Edits to an antibody Fv directed at a cysteine methyltransferase

The surface covered by the binder lies mostly near the C-terminus of the target sequence, where a helix runs into a loop bearing both charged and nonpolar side chains. The target is a cysteine methyltransferase from the Microgenomates group, or possibly one domain of it. Nothing here is measured experimentally: all structures and outcomes are computational predictions.

Target: MKQLHNKNQEVFNLIARIPKGKVTTYGALASKINTSARAVGTILHSNPDPQRYPCHRVVRSDGSLATGYAFGGKQEQMRKLKEEGVVFKHGRVVL

Starting Fv: VH: EVQLVESGGGLMRPGGSLKLSCAASGFALSDYFMSWVRQTPEKRLEWVAYINPDGGNTYYADTEKGRFTISRDNAKNTLYLQLSSLKIEDTAMYYCVRRHISGPFIPYWGQGTSVTVSS VL: DIKMTQSPSSMYASLGERVTFTCKASQDIFGFVSWFQQRPGKSPKTLIYRSDKLADGVPSRFSGSGSGQDYSLTISSLEYEDMGVYFCLQDLDIPRTFGGGTKLELK

In silico complex, binder last:
């Protein structure tokens, strides 16, 4: 459907603008494109280019990392964020 | 050459105050997260405070209980630590430590400045 | 806070000997460990980051390994200049916390 393709590209365009050292949440993205956080998770899992579309900068609203990060899992997402200067406390991003 | 040179340490009585400075040369401080780490006379290392590159975020270890303030002046290429309400247990060598804004955690340590608190 | 335990607190070794330092974390830290050398009278110097990565300018006789809670630093062949104290640090969570150090002395 036309709406589904637009939502995919809208999500990727939004996360392309997230700078190093900053994060957003599944809920914040879902609100911006009028969909659910679960649907955003599915879209991000289909990311065709993680260098262009930094989906590792998307976290849960409590700062925790999802287990389904497509490009190496939770630990690889944590490594990428820490290399960008993101700080963790008790396993959660300090927002 | 890259250098971090701490100064402002000295001998103080309990309750006193000091301001430590860390002069950076050979690189732009604005590209780095900065920290103060101290080493006690028993040689234990403690991470005291850190500050992000633009100064907007700081963190302090619980042991300071609001007595210390980290700050930076990127135009002067200098990091500061204001020590207040000094206690005997604050006696340590204080190191300035840099970590680049991006990439892996690879801290670079300064030379240290000595703070002694005794009655 | 994550506790880092180093043992032993001191060790003796001869030139040319293989030396191994150990560090145990109170929880899984996923390789977010750094190792530092402090020579007598000097400030600490980074040797290893991310458990097993050699920092620039550090001799190849140094190596790091480990996973989970258990991490090691190895000197393949001890040289005179390697005397000093060795510290581990976890950088998984704030506050970052150091081990108590292991002093290396010549036999």
């Amino acid at each position: 459907m036309k709406q589904l393709h637009n939502k995919n590209q809208e999500v990727f365009n939004l996360i392309a603008r997230i700078p190093k050292g900053k994060v957003t949440t599944y809920g914040a993205l879902a609100s911006k494109i009028n969909t659910s956080a679960r649907a955003v998770g599915t879209i991000l899992h289909s990311n065709p280019d993680p260098q262009r579309y930094p989906c590792h900068r998307v976290v849960r609203s409590d700062g925790s990392l999802a287990t389904g990060y497509a490009f190496g899992g939770k630990q690889e997402q944590m490594r990428k964020l820490k290399e960008e200067g993101v700080v963790f406390k008790h396993g959660r991003v300090v927002l | 050459e890259v250098q971090l040179v701490e100064s402002g340490g000295g001998l103080m009585r309990p309750g006193g105050s000091l301001k430590l400075s860390c002069a950076a040369s050979g690189f732009a401080l604005s590209d780095y997260f900065m920290s103060w780490v101290r080493q006690t006379p028993e040689k234990r290392l403690e991470w005291v405070a850190y500050i992000n590159p633009d100064g907007g975020n700081t963190y302090y270890a619980d042991t300071e209980k609001g007595r210390f303030t980290i700050s930076r002046d990127n135009a002067k290429n200098t990091l500061y630590l204001q020590l207040s309400s000094l206690k005997i247990e604050d006696t340590a060598m204080y190191y300035c430590v840099r970590r680049h804004i991006s990439g892996p955690f690879i801290p670079y340590w300064g030379q240290g400045t000595s703070v002694t608190v005794s009655s | 806070d994550i506790k880092m335990t180093q043992s032993p607190s001191s060790m003796y070794a001869s030139l040319g000997e293989r030396v191994t330092f150990t560090c145990k974390a109170s929880q899984d830290i996923f390789g977010f460990v750094s190792w530092f050398q402090q020579r007598p009278g000097k400030s600490p110097k980074t040797l290893i980051y991310r458990s097993d990565k050699l920092a620039d300018g550090v001799p190849s006789r140094f190596s790091g390994s480990g996973s989970g809670q258990d991490y090691s630093l190895t000197i393949s062949s001890l040289e005179y200049e390697d005397m000093g104290v060795y510290f581990c640090l976890q950088d998984l969570d704030i506050p970052r916390t150091f081990g108590g150090g292991t002093k290396l002395e010549l036999k």

Residues are numbered sequentially along each chain, not by an antibody scheme. Each trial edits the parent, meaning the best design so far, and is compared with it. The starting design has no reliably predicted placement on the target.

(1) For this binder, heavy F33N + heavy G103R + light D93N is predicted to hinder binding. The edits make CDR-H1 more polar, add charge to CDR-H3 and remove it from CDR-L3. Neither design docks convincingly, so contacts cannot explain the decline, and the parent stays.

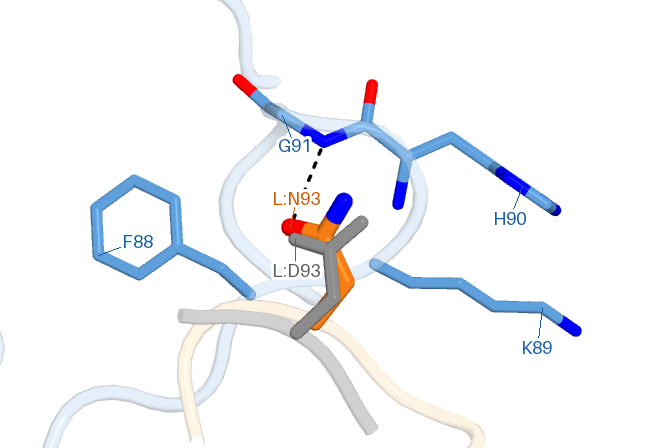
Light D93N near target Phe88 to Gly91, with the old side chain in gray, the new in orange and target residues in blue. Each close-up shows one of several predicted models, with close polar atoms joined by dashes; some don't hold up in repeat predictions, and the text doesn't count them.

(2) Light F30Y + F32W likely favors complex formation, and both CDR-L1 edits are kept. A credible complex now appears, with light Tyr30 against target Gln75 and light Trp32 against target Arg79 and Lys82. The broad indole plausibly suits the long aliphatic stems of these basic residues, although the two edits cannot be credited separately.

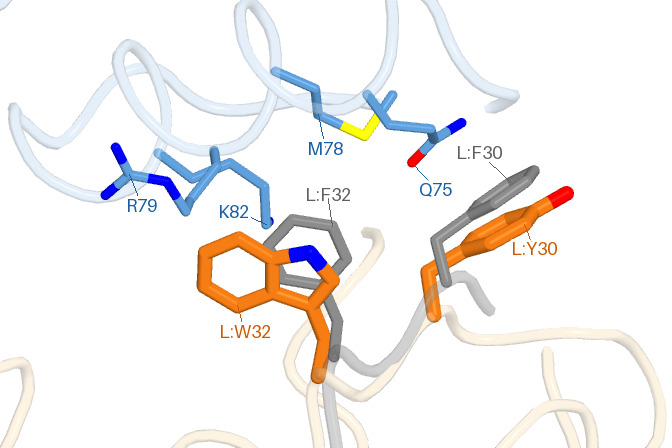
Light F30Y + F32W with target Gln75, Met78, Arg79 and Lys82.

(3) The predicted interface for heavy Y50W + light Y30D + light L92V is far worse than the parent's. In the parent, heavy Tyr50 of CDR-H2 touches target Val87 and hydrogen-bonds to the Gly85 backbone, light Tyr30 covers target Gln75, and the light Leu92 backbone bonds to target Lys82. The discarded variant has no dependable placement, perhaps because tryptophan crowds its site or aspartate cannot replace a ring.

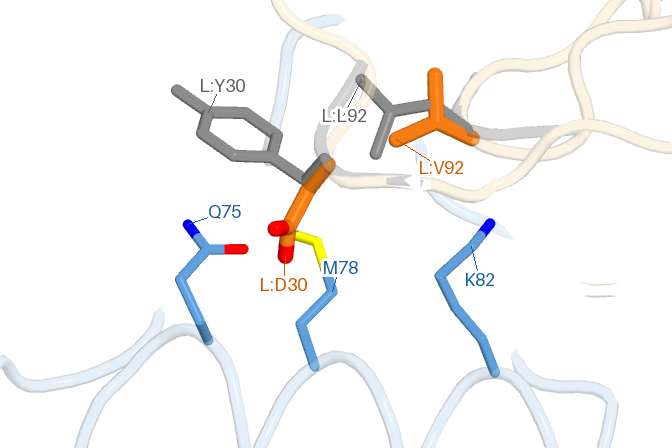
Light L92V + Y30D, laid onto the parent's pose, with target Gln75, Met78 and Lys82.

(4) Light W32F + D91T + D93E is predicted to hinder binding severely and is dropped. It shrinks the ring lying on target Arg79 and Lys82 and alters two CDR-L3 residues: Asp91, whose backbone bonds to target Lys82, and Asp93, which meets target Lys89 and the His90 backbone. Docking becomes uncertain, as it was with the original light Phe32, but no single edit is isolated.

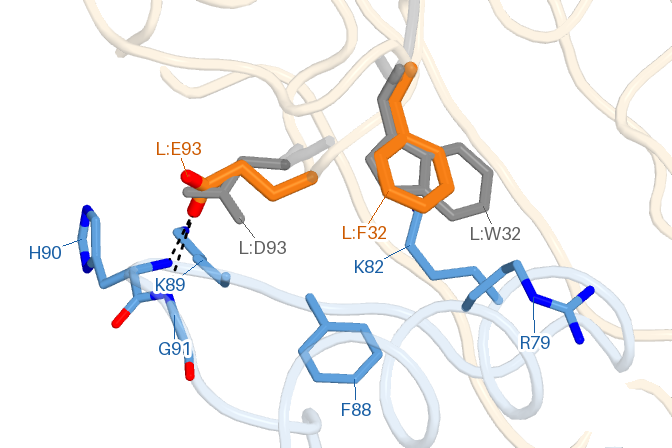
Light D93E + W32F with target Arg79, Lys82 and Phe88 to Gly91.

(5) Heavy Y50M + heavy Y59R + light Y30F likely disfavors complex formation strongly, and the parent stands. Both CDR-H2 tyrosines had rested on target Val87, with heavy Tyr59 also reaching target Val94, while the light edit removes only a hydroxyl beside target Gln75. No trustworthy complex remains. Flexible side chains, one of them charged, may cover the valines poorly.

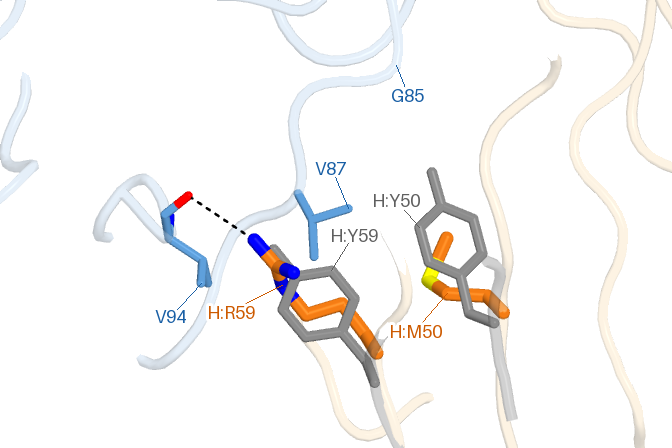
Heavy Y59R + Y50M with target Gly85, Val87 and Val94.

(6) With heavy Y50F + light D93E + light R96L, the modelled interface is far better, and all three edits enter the parent. The longer light Glu93 lies along target Phe88, Lys89 and His90, adding a hydrogen bond to the Gly91 backbone to the one with His90. Light Leu96 makes no lasting contact, but replacing the arginine probably relieves repulsion from target Lys82. The gain comes even though heavy Phe50 gives up the tyrosine's hydrogen bond and, in this model, its packing.

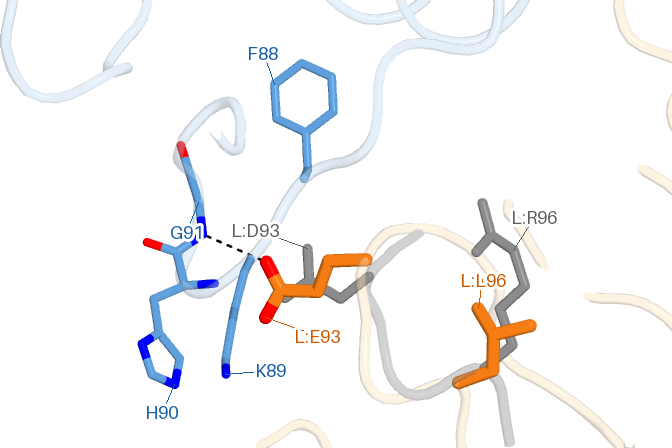
Light D93E + R96L with target Phe88 to Gly91.

(7) For this binder, heavy R99G + I101T + F105M is predicted to help binding and is carried forward. None of the new CDR-H3 residues contacts the target consistently, and of the old ones only Ile101 grazed it. The benefit may be indirect, through loop shape: neighbouring heavy Ser102 now packs against target Glu84 and hydrogen-bonds to the Glu83 and Gly85 backbones.

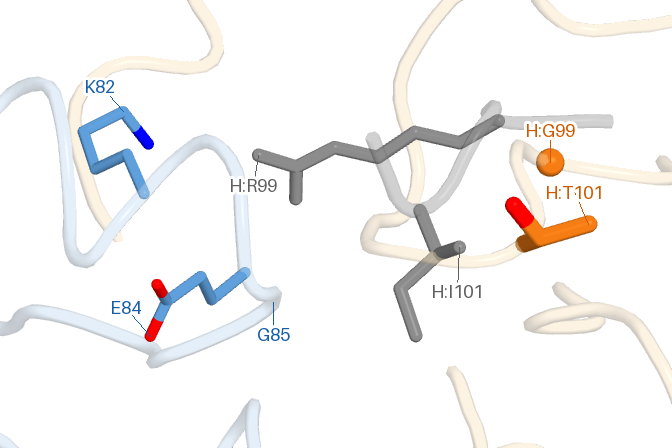
Heavy I101T + R99G with target Lys82, Glu84 and Gly85.

(8) Heavy Y59M + heavy G103I + light Y30R likely disfavors complex formation by a wide margin and is set aside. Heavy Met59 keeps target Val94 but loses Val87. Heavy Ile103 reaches target Glu83, where glycine only brushed Gly85, while heavy Ser102 leaves target Glu84, suggesting that bulk displaces the loop. Light Arg30 still meets target Gln75, but brings positive charge to a helix that already carries basic residues.

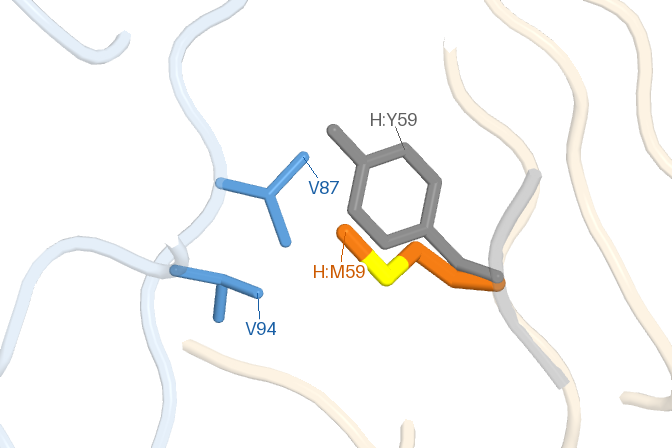
Heavy Y59M with target Val87 and Val94.

(9) The computed interface for heavy F33S + heavy G103Q + light E93W falls far below the parent's, so none is retained. Heavy Ser33 loses the ring's contact with target Gly85, heavy Gln103 merely skims target Glu83, and heavy Ser102 loses the contacts it had gained. Light Trp93 spreads over target Phe88 to Gly91 without either of the glutamate's hydrogen bonds. Broader packing seems a poor exchange for them.

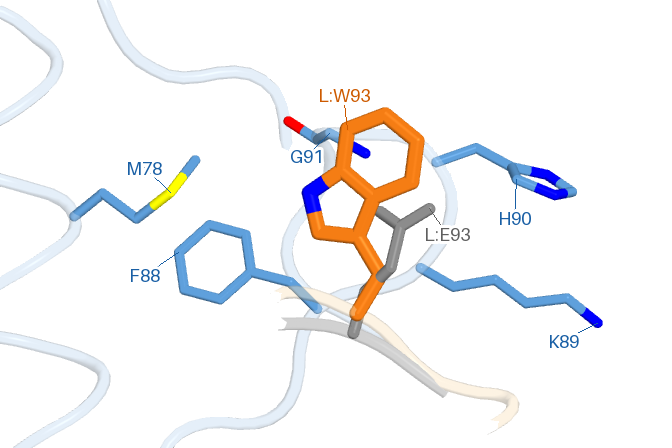
Light E93W with target Met78 and Phe88 to Gly91.

(10) Heavy N57D + P104I is predicted to be roughly binding-neutral, leaving the parent in place. Heavy Asp57 in CDR-H2 turns a glancing contact with target Lys22 into a salt bridge, and heavy Ile104 just reaches target Lys82, which proline did not. The bridge may be worth little in competition with water, or the loss of proline may offset it.

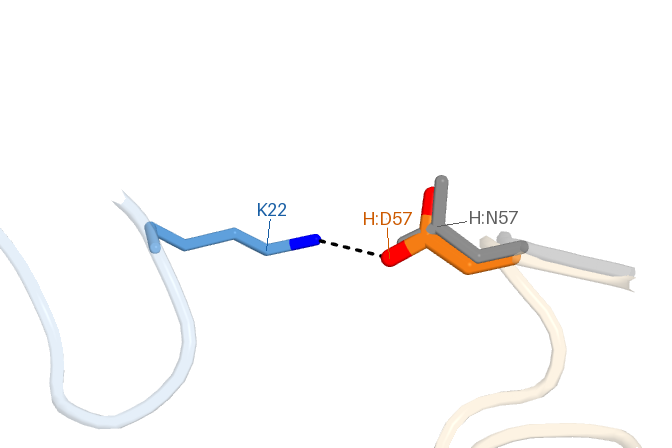
Heavy N57D with target Lys22.

(11) Light Y30Q + R50K + I94D likely disfavors complex formation heavily and is rejected. In the parent, light Tyr30 covers target Gln75 and light Arg50 of CDR-L2 forms a salt bridge with target Glu83. Light Ile94 packs against target Val87 and Lys89 while pairing backbones with Phe88. The variant cannot be placed reliably, and aspartate beside a valine is one plausible cause.

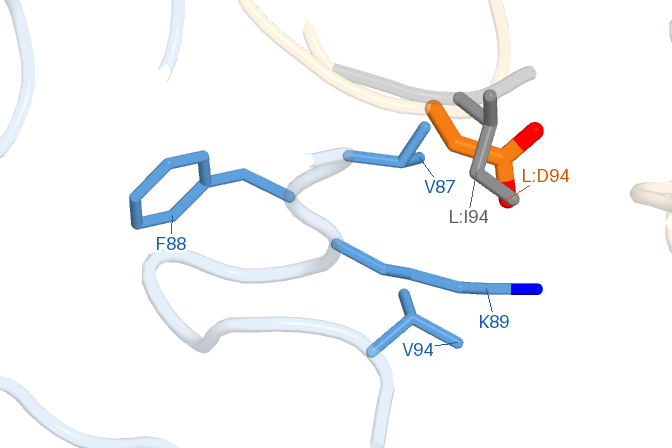
Light I94D with target Val87, Phe88, Lys89 and Val94.

(12) The interface expected for heavy F50M + N57I + Y59N is worse, and the parent is unchanged. Heavy Phe50, which by now rests on target Val87, becomes a methionine that hardly reaches it. Heavy Asn59 keeps target Val87 but loses Val94, and heavy Ile57 only brushes target Gly21 and Lys22. Thinner coverage of the valines probably explains the decline.

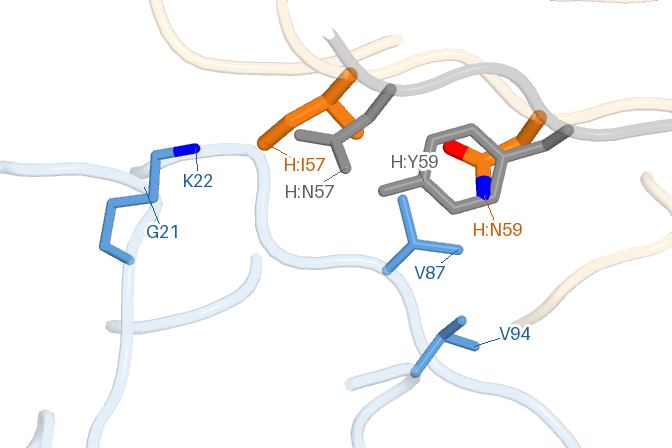
Heavy Y59N + N57I with target Gly21, Lys22, Val87 and Val94.

(13) For this binder, heavy Y59M + light R50S + light D91I is predicted to hinder binding greatly and is not adopted. Heavy Met59 again misses target Val87, the short light Ser50 forfeits the salt bridge to target Glu83, and heavy Ser102 loses its hold on target Glu84 and Gly85. Light Ile91 preserves the backbone bond to target Lys82, though it removes a potentially helpful negative charge.

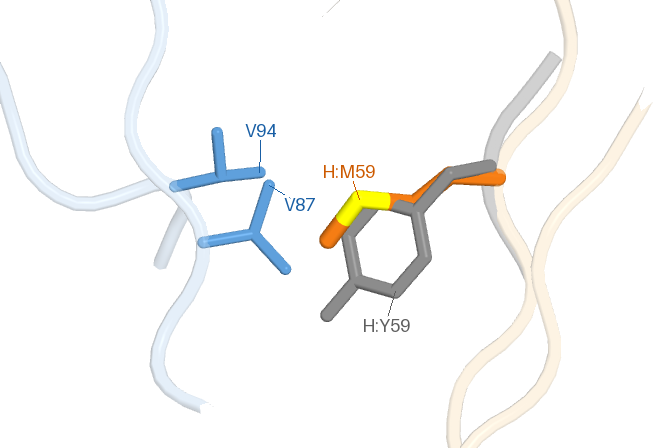
Heavy Y59M with target Val87 and Val94.

(14) Light Y30S + W32D + E93V likely disfavors complex formation sharply, and the parent is kept. The edits remove both rings from the target helix, where light Trp32 now covers Lys82 and Glu83, along with the glutamate that bonds to the target loop. No convincing docking survives, presumably because the smaller replacements can do neither job.

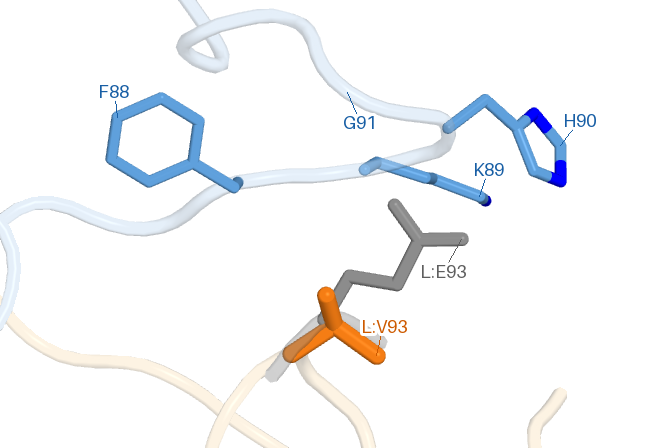
Light E93V with target Phe88 to Gly91.

(15) The modelled interface for heavy Y59S + light L92I is poorer than the parent's, and neither edit stays. Light Ile92 retains the backbone bond to target Lys82 and gains contact with Met78. However, heavy Ser59 scarcely reaches target Val87 and loses Val94, while heavy Ser102 leaves target Glu84. These losses appear to outweigh the added packing.

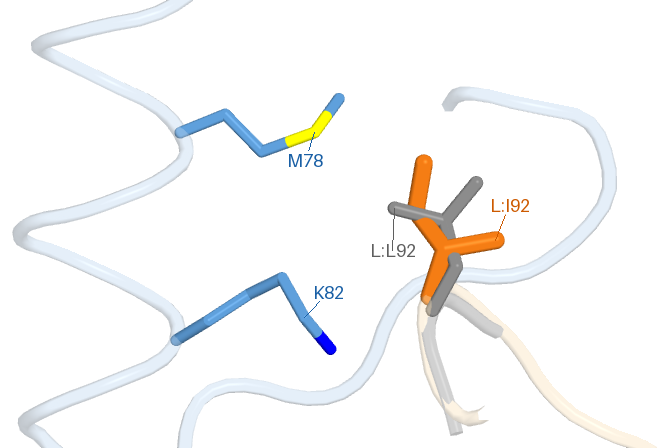
Light L92I with target Met78 and Lys82.

(16) Heavy N57D + heavy P107Y + light I29V is predicted to help binding and becomes the parent. Heavy Asp57 again bridges to target Lys22, and heavy Phe33 gains target Val87, although heavy Ser102 loses its contacts with target Glu83 to Gly85. The other two positions make no stable contact before or after. Since the same bridge brought no net gain in trial 10, the contacts explain this result only partly.

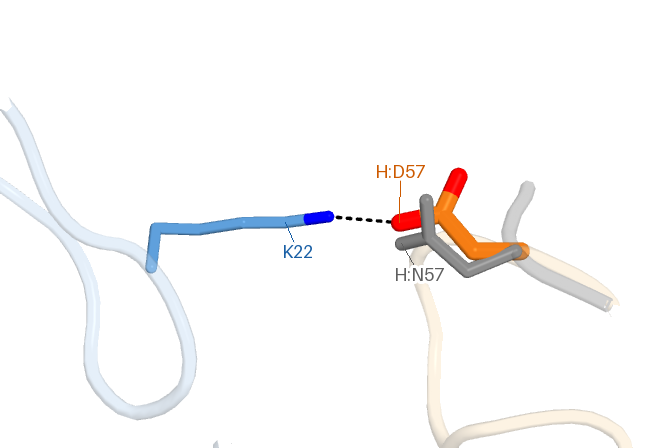
Heavy N57D with target Lys22.

(17) Heavy G103A + light Y30K + light E93Y likely disfavors complex formation to a large degree and is discarded. In the parent, heavy Gly103 sits lightly against target Lys82 and Glu83, light Tyr30 spans target Gln75 and Met78, and light Glu93 bonds to the target His90 and Gly91 backbones. The variant's placement is unresolved, plausibly because both the ring and the carboxylate are gone.

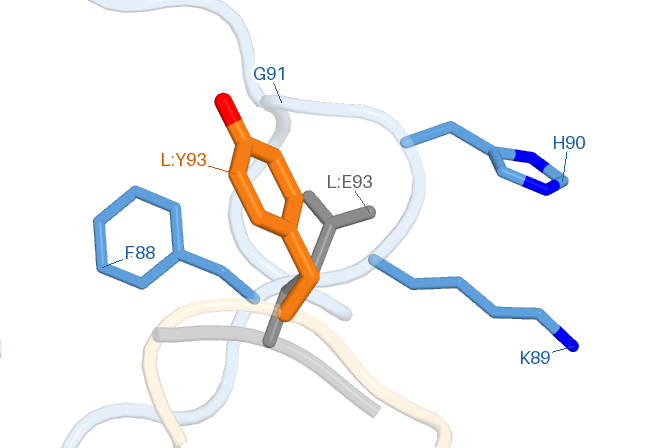
Light E93Y, laid onto the parent's pose, with target Phe88 to Gly91.

(18) The predicted interface for heavy F33Y + heavy G103S + light Y30F is about equal to that of the parent, which is retained. Heavy Tyr33 keeps its packing and adds a hydrogen bond to the target Gly85 backbone, while heavy Ser103 adds one to the Glu83 backbone. Heavy Ser102 and Met105 also gain packing. Light Phe30 still covers target Gln75 and Met78, suggesting that the hydroxyl is dispensable. The new bonds may only repay the cost of displacing water.

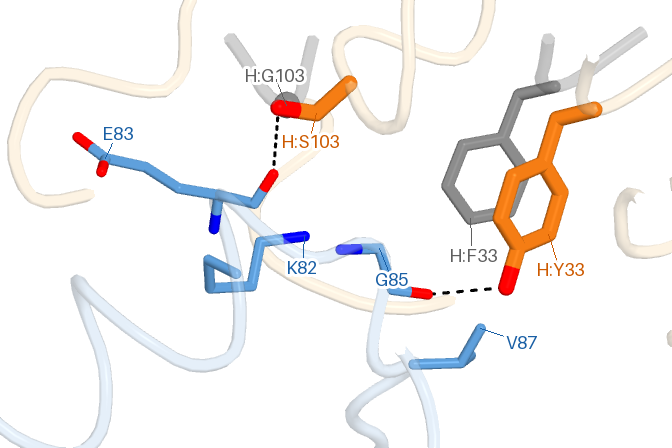
Heavy F33Y + G103S with target Lys82, Glu83, Gly85 and Val87.

The best design overall is that of trial 16, which also carries the edits of trials 2, 6 and 7. It is predicted to bind far better than the starting Fv, with a confidently modelled interface.

Final Fv: VH: EVQLVESGGGLMRPGGSLKLSCAASGFALSDYFMSWVRQTPEKRLEWVAFINPDGGDTYYADTEKGRFTISRDNAKNTLYLQLSSLKIEDTAMYYCVRGHTSGPMIYYWGQGTSVTVSS VL: DIKMTQSPSSMYASLGERVTFTCKASQDVYGWVSWFQQRPGKSPKTLIYRSDKLADGVPSRFSGSGSGQDYSLTISSLEYEDMGVYFCLQDLEIPLTFGGGTKLELK

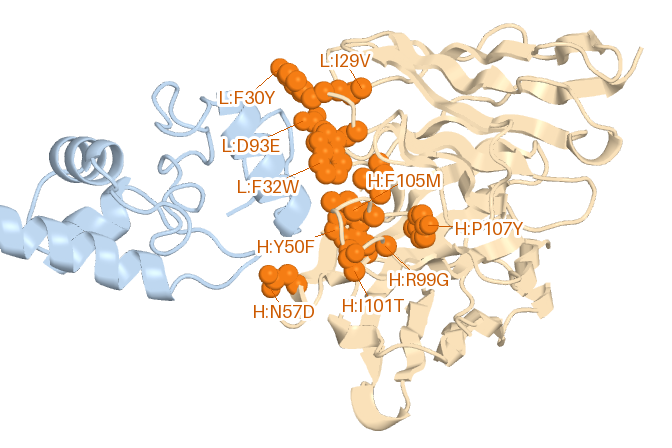
The final complex, with the target in pale blue, the binder in pale orange and side chains that differ from the start as orange spheres.

Because edits always came in groups, the preferences at single positions are inferences. On the target helix, the predictions favor an aromatic ring at light 30 over Gln75 and Met78, tryptophan at light 32 over Lys82 and Glu83, and arginine at light 50 paired with Glu83. The backbones of light 91 and 92 hold target Lys82, with an uncharged residue nearby at light 96.

On the target loop, they favor glutamate at light 93 for the His90 and Gly91 backbones, and isoleucine at light 94, pairing backbones with Phe88. Rings at heavy 33, 50 and 59 surround target Val87, the last also covering Val94. Heavy Asp57 and framework Asp62 complement target Lys22 and Lys89, although neither bridge is shown to help on its own. The predictions argue against replacing these rings with small or flexible side chains, placing positive charge near target Lys82, putting bulk at heavy 103, or trading the hydrogen bonds of light Glu93 for packing alone.